Researcher: The target is a bacterial Dabb family protein, and the binder is a nanobody.

Target sequence: MIRHIVMWKLKDFPKAEIKALNADRLKVELYALKKEIVQIKALNVGFNINTENEYDVMLEVIFDNFDDLMIYQKHPAHLRVVEFLKTIRDLKAAIDFEI

Starting nanobody: EVQLLESGGGLVQAGDSLRLSCAASGRTISSNAMGWFRQAPGKEREFVAAISASGRTTYYADSVKGRFTISRDNAKNTVYLQMNSLKPEDTAIYYCAAEGYDPKEGTSLEEVMEYWGQGTQVTVSS

Predicted structure:
């Protein structure tokens, strides 16, 4: 099985509520992917609680194999979330590994 | 497109309660932040309350904190504003608003709202 982990630092706005609304919408849209993409075996989203850490949001997704990860990455539903992310994020980091 | 229709406004006495509803049609609003705004005669429209897409996070103008409660039911595609302990100063047209589906930058909660209802009148007599 493959574990896919992504972290994002979200943009800050003069009105801090906007960043919080963006984080909440991202979580909603990420969880909706589980219903749209059959290759997803598990999906979890976490928000950073330690103010010393730079990253704001973490996504964990589990796939049966690397081919299913590739199908996920090209899936139209995932690509729509990626377009949203490009407008609200400053940084992205990712790691994929076998479990 | 999203169409928003407010209901539940009316004439009430100071101290009364009202519940406003905002029904969305055309598209689901389950991924959209939602808000209530109001405009009194001769004044600029002002922020009242906002709720996140999940419903877990809410924001209020200082003038309504502790009296008003925003909520949502995503299964019904509807947003609510419970208004308690109404005052004559709450007299206004109340507008429901929805965040856009396409991301845009904004500096205020009003600026991120793309879709607006036609409003419902709330009149509070002393």
């Amino acid at each position: 099985m493959i574990r896919h982990i992504v972290m994002w630092k979200l943009k800050d706005f003069p009105k801090a509520e906007i960043k919080a609304l963006n984080a909440d919408r991202l979580k909603v849209e990420l969880y909706a992917l589980k219903k749209e993409i059959v290759q997803i075996k598990a999906l979890n989203v976490g928000f950073n609680i330690n103010t010393e850490n730079e990253y704001d949001v973490m996504l964990e997704v589990i796939f049966d194999n690397f081919d299913d990860l590739m199908i996920y990455q090209k899936h139209p539903a995932h690509l729509r979330v990626v377009e949203f992310l490009k407008t609200i994020r400053d940084l992205k980091a990712a790691i994929d590994f076998e479990i | 497109e999203v169409q928003l229709l407010e209901s539940g406004g009316g004439l009430v006495q100071a101290g009364d309660s009202l519940r406003l509803s905002c029904a969305a049609s055309g598209r689901t609003i389950s991924s959209n932040a939602m808000g209530w705004f109001r405009q009194a005669p001769g004044k600029e429209r002002e922020f009242v309350a906002a709720i996140s897409a999940s419903g877990r996070t809410t924001y209020y103008a200082d003038s309504v904190k502790g009296r008003f409660t925003i909520s949502r039911d995503n299964a019904k595609n509807t947003v609510y504003l419970q208004m308690n302990s109404l005052k004559p100063e709450d007299t206004a047209i109340y507008y429901c608003a929805a965040e856009g589906y396409d991301p845009k930058e904004g500096t205020s909660l009003e600026e991120v709202m793309e879709y607006w209802g036609q409003g419902t009148q709330v009149t509070v007599s002393s």

How does it sit?

Modeller: Mostly along a target helix. In CDR2, binder S52, A53 and S54 hydrogen-bond to target D24, and Y59 rests on target E17 and L21. CDR1's A33 also meets L21. In CDR3, the backbones of G100 and Y101 bond to target R25, P103 lies against target F84 and T87, E105 pairs with target K11, and V112 touches target I18.

All structures and outcomes here are computed by prediction, not measured. Numbering runs sequentially along each chain. Every swap is in the nanobody, and each candidate is compared with the baseline, the best design so far.

Researcher: What does S to T at position 54 do?

Modeller: It scores below the baseline. Serine bonds to target D24 through both backbone and side chain, while the threonine candidate has no reliable pose. The hydroxyl survives, so the added methyl may be the obstacle.

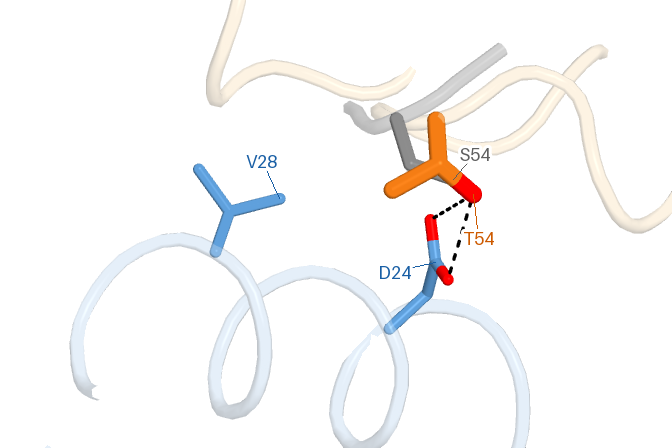
S to T at 54 near target D24 and V28, with the old side chain gray, the new one orange and target residues blue. Dashes in these pictures mark polar contacts in a single prediction; some don't hold up in repeat predictions, and the text doesn't count them.

Researcher: And S to H at position 52?

Modeller: The modelled interface deteriorates. Serine nestles against target D24 and bonds to it. Histidine leaves the placement uncertain, perhaps because its ring needs more room.

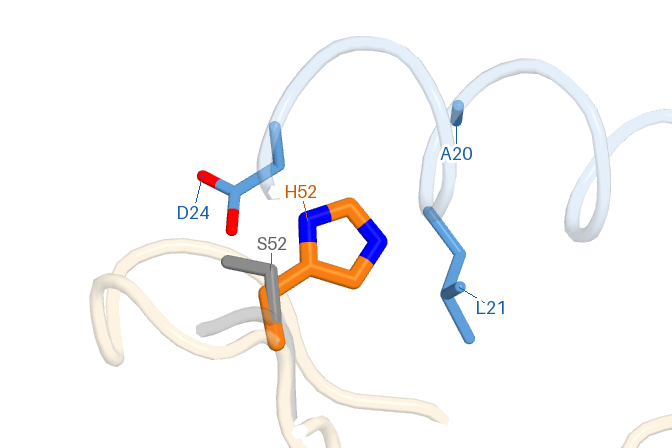
S to H at 52, with target A20, L21 and D24.

Researcher: Take S to T at 30, I to V at 51, P to S at 103 and T to I at 107 together.

Modeller: A predicted loss. Positions 30 and 51 stay peripheral, and I107 settles against target P14. S103 bonds to target T87 but gives up proline's contact with F84. Losing that nonpolar contact could matter, though no swap is isolated.

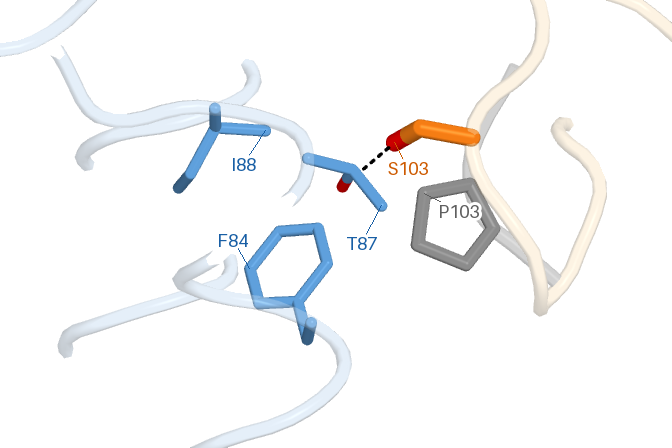
P to S at 103, with target F84, T87 and I88.

Researcher: What about I to R at 51, Y to K at 101, G to N at 106 and T to S at 107?

Modeller: Predicted affinity falls sharply, and no dependable pose emerges. Of the original residues, only Y101 makes a firm contact, with target R25. Added positive charge near that arginine is one possible cause.

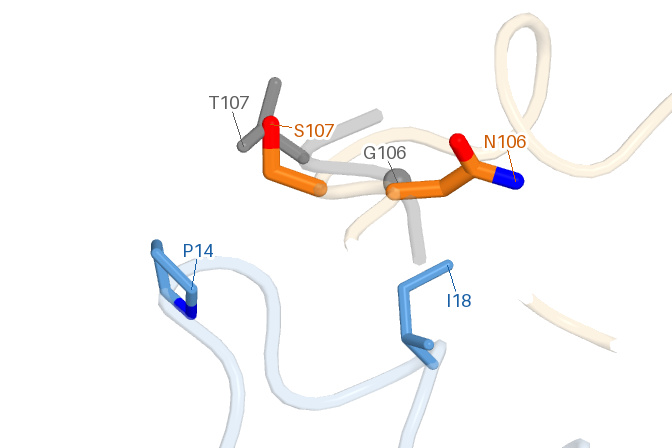
T to S at 107 and G to N at 106, with target P14 and I18.

Researcher: S to K at position 54?

Modeller: This scores far below the baseline, without a trustworthy pose. Lysine could in principle pair with target D24, but it is probably too long to replace serine's close hydrogen bond.

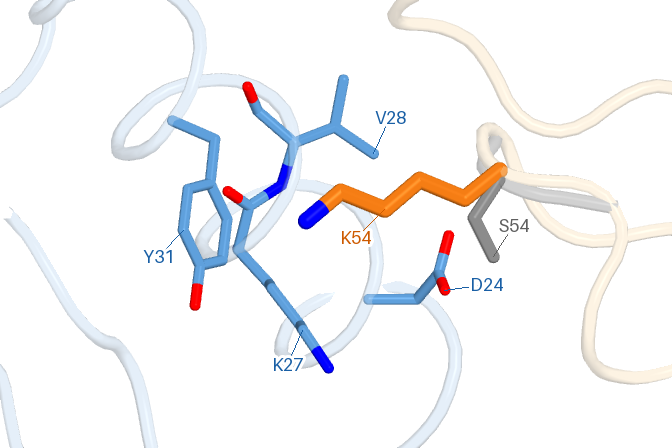
S to K at 54, overlaid on the earlier pose, with target D24, K27, V28 and Y31.

Researcher: Suppose we combine S to D at 31, A to L at 33, S to I at 52 and E to Y at 99.

Modeller: A large predicted loss, with the pose unresolved. Isoleucine removes a hydroxyl that bonds to target D24, and leucine adds bulk where alanine meets target L21. Either might hurt, but the effects cannot be separated.

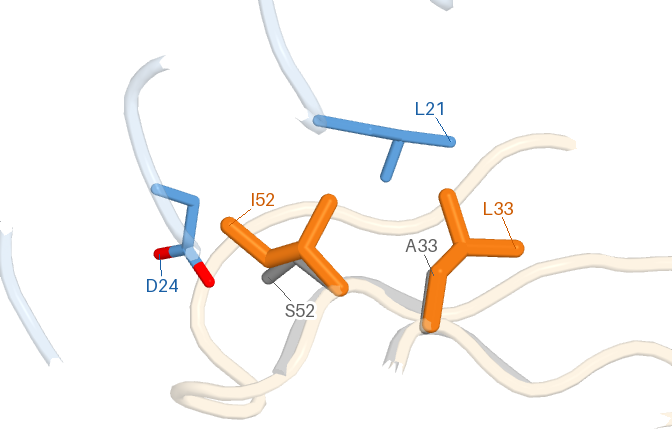
S to I at 52 and A to L at 33, overlaid on the earlier pose, with target L21 and D24.

Researcher: How does T to P at position 107 fare?

Modeller: It is predicted to be harmful. Threonine only grazes target P14, K15 and I18, so lost contacts hardly explain why the pose becomes uncertain. Proline may constrain the loop awkwardly.

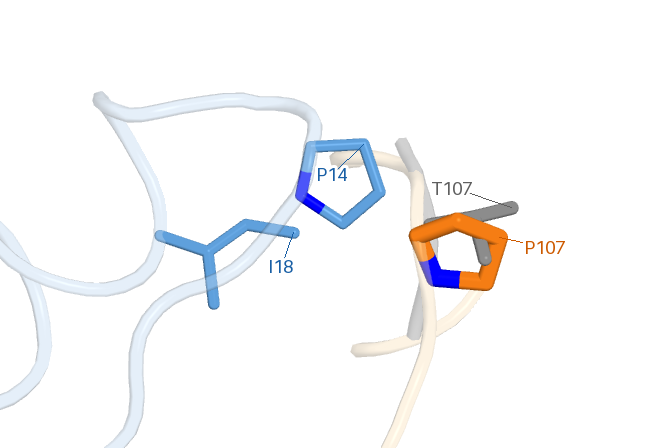
T to P at 107, with target P14 and I18.

Researcher: And S to Y at position 30?

Modeller: It scores about level, so the baseline stays. Both residues only skim target V28, and the ring finds nothing to lie against.

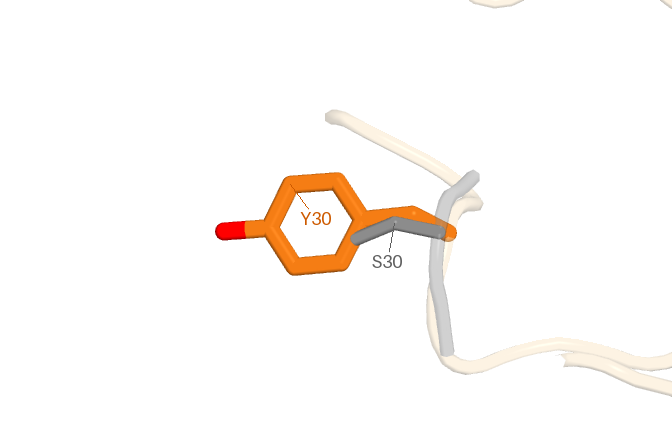
S to Y at 30, with no target residue near enough to draw.

Researcher: Consider S to V at 52, Y to G at 59, Y to N at 101 and L to P at 109.

Modeller: The modelled interface deteriorates badly, leaving no credible pose. Both the hydroxyl facing target D24 and the ring covering target E17 and L21 are removed, though their shares of the loss are unknown.

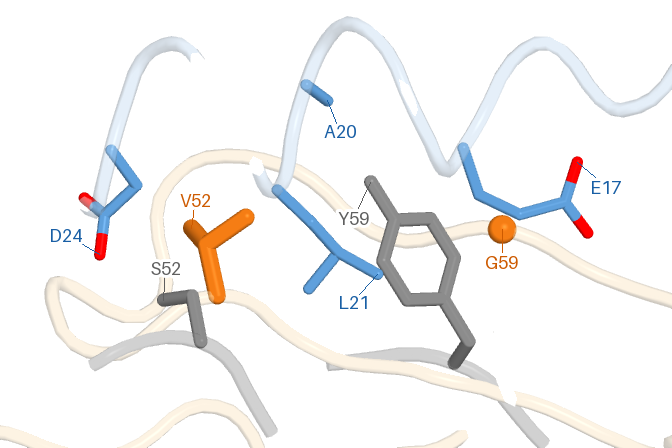
S to V at 52 and Y to G at 59, with target E17, A20, L21 and D24.

Researcher: How about S to F at 30, S to W at 31, A to V at 33 and E to W at 105?

Modeller: Predicted affinity falls steeply, and the binder cannot be placed reliably. The swaps remove the charge that pairs with target K11 and enlarge CDR1 residues facing the helix. Crowding is plausible, but unproven.

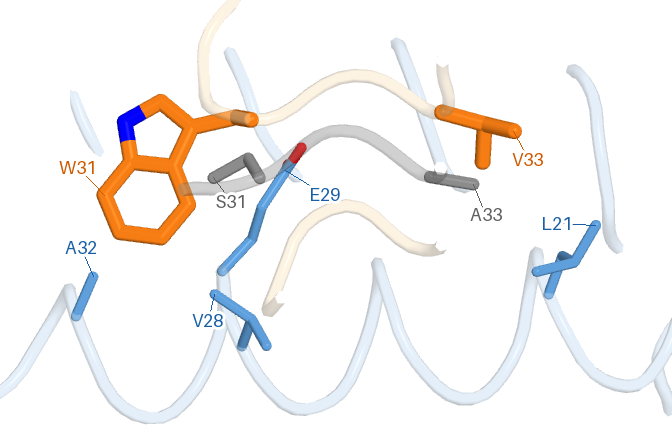
S to W at 31 and A to V at 33, with target L21, V28, E29 and A32.

Researcher: What does E to Y at position 99 do alone?

Modeller: The modelled interface improves, making this the new baseline. Glutamate hardly reaches target N22 and R25, whereas tyrosine lies against N22 and hydrogen-bonds to it, which likely explains the gain. The earlier group containing this swap concealed its benefit.

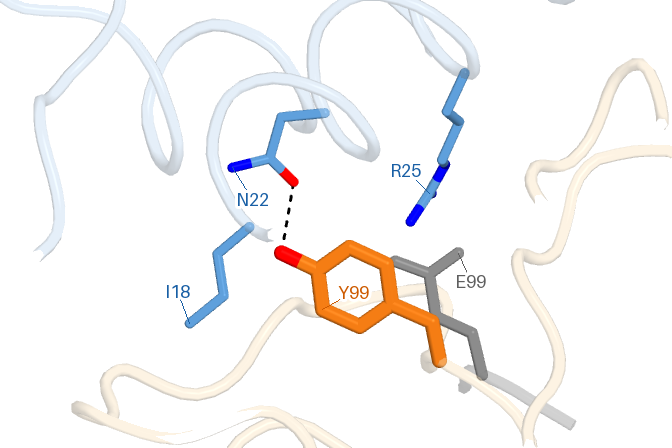
E to Y at 99, with target I18, N22 and R25.

Researcher: With Y99 in place, what about Y to K at position 59?

Modeller: A large predicted loss. Lysine forms a salt bridge with target E17, and binder E105 now touches target F13, but tyrosine's packing on E17 and L21 is gone. An exposed charge pair apparently cannot replace a ring covering nonpolar surface.

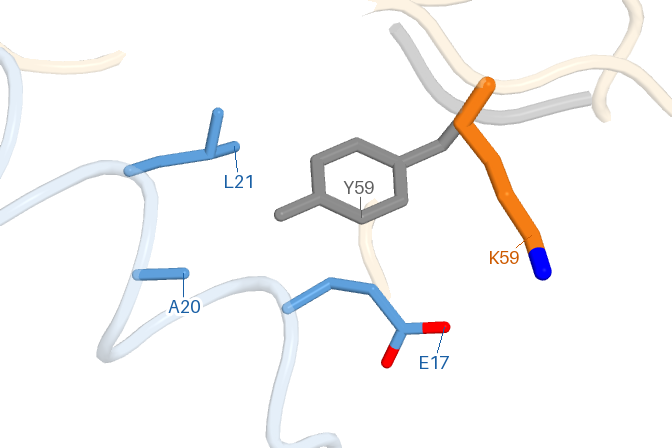
Y to K at 59, with target E17, A20 and L21.

Researcher: Y to F at position 101?

Modeller: It is predicted to be harmless but no help, and is not kept. The bond to target R25 comes from the backbone and survives without the hydroxyl.

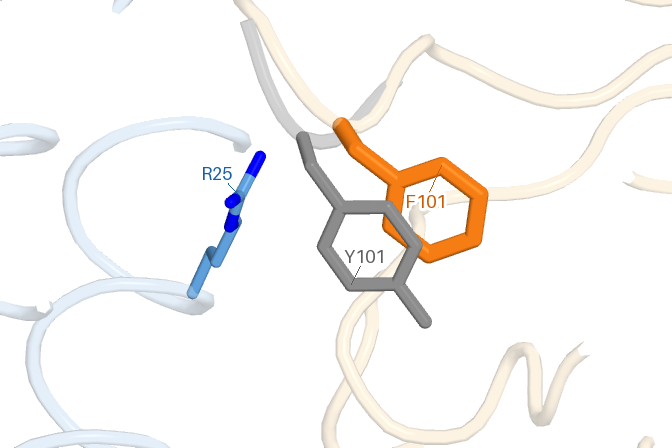
Y to F at 101, with target R25.

Researcher: And S to G at position 31?

Modeller: That scores below the baseline, in which serine rests against target E29. Glycine only brushes R25, V28 and E29, so the lost contact or a looser loop may be responsible.

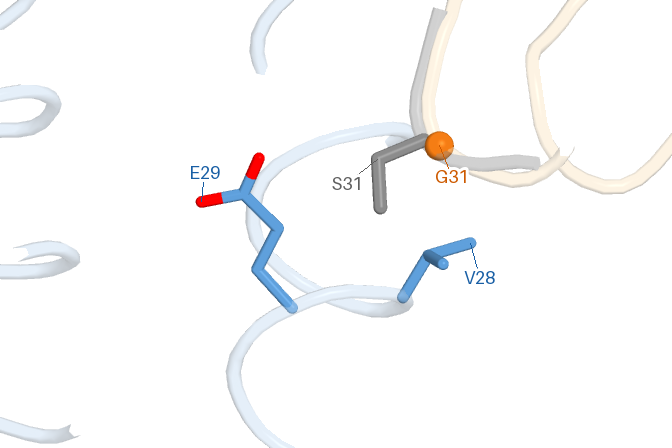
S to G at 31, with target V28 and E29.

Researcher: What happens with S to V at position 54?

Modeller: Predicted affinity falls a long way, and the pose is unreliable. Valine branches like threonine and also lacks a hydroxyl for target D24.

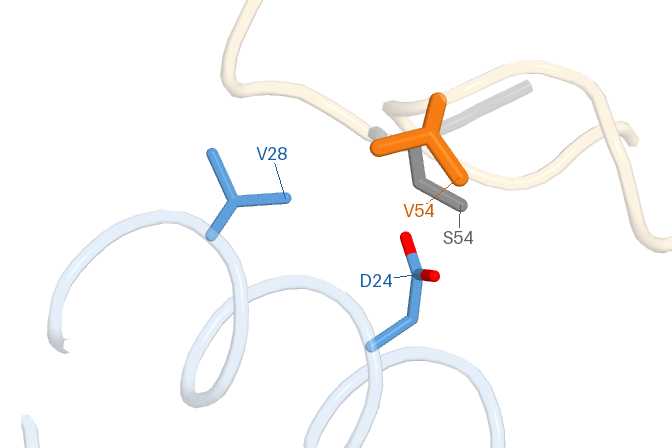
S to V at 54, with target D24 and V28.

Researcher: And S to A at the same position?

Modeller: It is predicted to be very harmful, again with no settled pose. Alanine is small, so crowding is unlikely. Together, the swaps here suggest that target D24 needs a hydroxyl on a small, unbranched side chain.

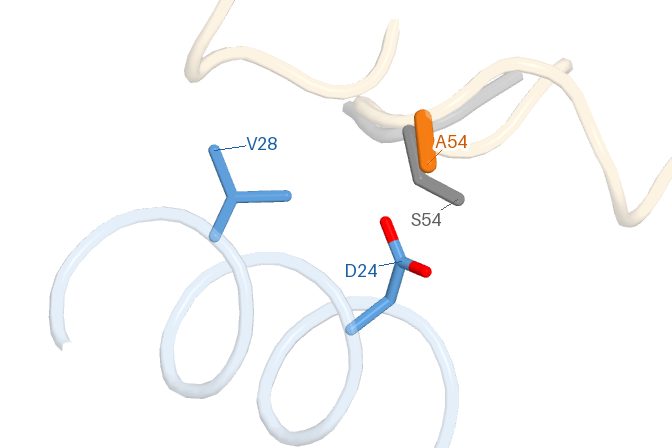
S to A at 54, with target D24 and V28.

Researcher: G to S at position 106?

Modeller: A predicted gain, and it becomes the baseline. Like glycine, serine only skirts target F13 and I18, now also P14, but contacts shift elsewhere. Binder G100 and Y101 lose their backbone bonds to target R25, Y101 gains target F84, and P103 moves from F84 to F13. Binder S31 also bonds to target E29. The benefit may come indirectly, from a reshaped loop.

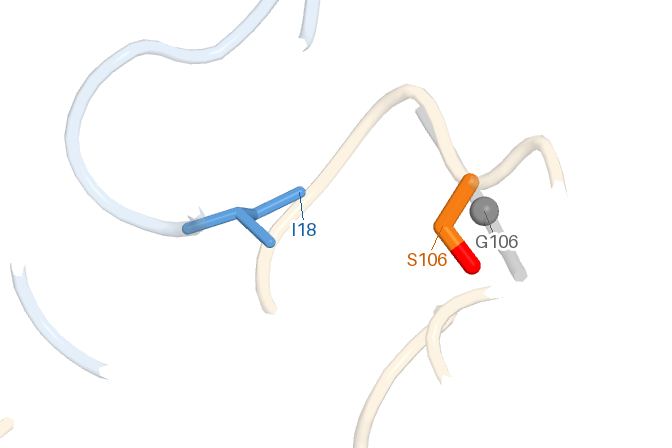
G to S at 106, with target I18.

Researcher: Now S to K at 31, Y to W at 101, P to L at 103 and L to E at 109?

Modeller: The candidate scores far below the baseline and has no convincing pose. In the baseline these positions all engage the target: 31 at R25 and E29, 101 at R25, F84 and T87, 103 at F13, and 109 at E17. Extra bulk could disturb that fit, and E109 could repel E17, but neither is tested alone.

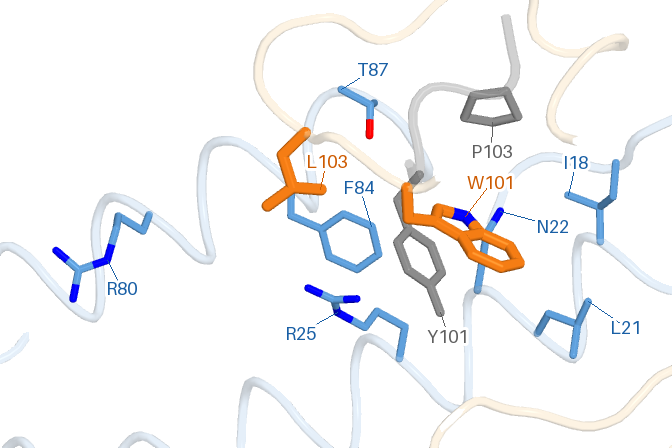
Y to W at 101 and P to L at 103, with target I18, L21, N22, R25, R80, F84 and T87.

Researcher: What about Y to Q at 99, Y to F at 101, K to E at 104 and V to L at 112?

Modeller: The modelled interface improves greatly, and all are kept. Q99 retains the hydrogen bond to target N22 and packs against R25 instead of L21 and N22. F101 leaves R25 and lies across target E83, F84 and T87, keeping its backbone bond to T87. Position 104 stays marginal, and 112 still meets target I18. Elsewhere, binder S52 regains its bond to target D24, A53 reaches target V28, and S31 trades its E29 bond for packing. No single swap can take the credit; F101 alone was neutral on an earlier baseline.

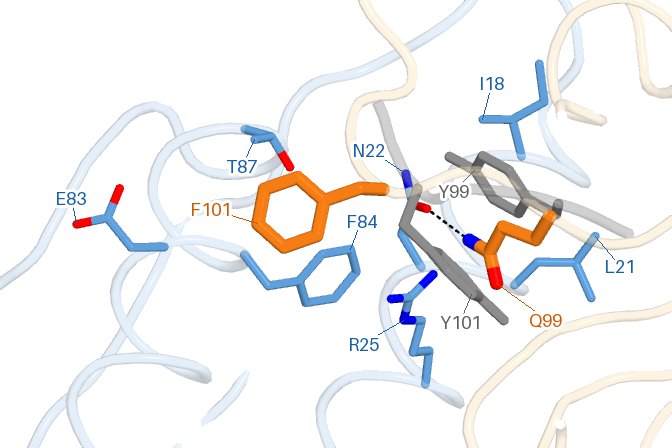
Y to F at 101 and Y to Q at 99, with target I18, L21, N22, R25, E83, F84 and T87.

Researcher: Which design comes out best overall?

Modeller: That one, which scores far above the start with a confidently predicted interface. It carries Q99, F101, E104, S106 and L112.

Final nanobody: EVQLLESGGGLVQAGDSLRLSCAASGRTISSNAMGWFRQAPGKEREFVAAISASGRTTYYADSVKGRFTISRDNAKNTVYLQMNSLKPEDTAIYYCAAQGFDPEESTSLEELMEYWGQGTQVTVSS

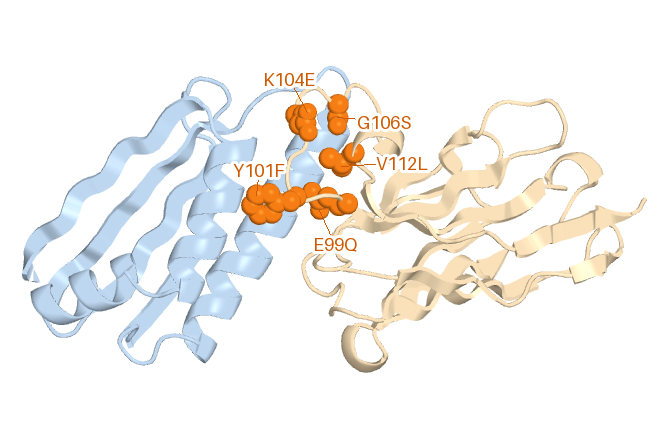
The final complex, with the target pale blue, the binder pale orange and side chains that differ from the start as orange spheres.

Researcher: So what does this target want from a binder?

Modeller: The predictions favor serines at binder 52 and 54 around target D24, tyrosine at 59 over target E17 and L21, and an uncharged hydrogen-bonding residue at 99 for target N22. Serine is preferred to glycine at 31 and 106. The best design also places an aromatic ring at 101 against target F84, proline at 103 among target F13, T87 and I88, leucine at 112 on target I18, and alanine at 33 on L21, though the evidence there comes mostly from grouped swaps.

The predictions argue against bulk at 52, enlarging 54 or removing its hydroxyl, trading the ring at 59 for a charge, and proline at 107.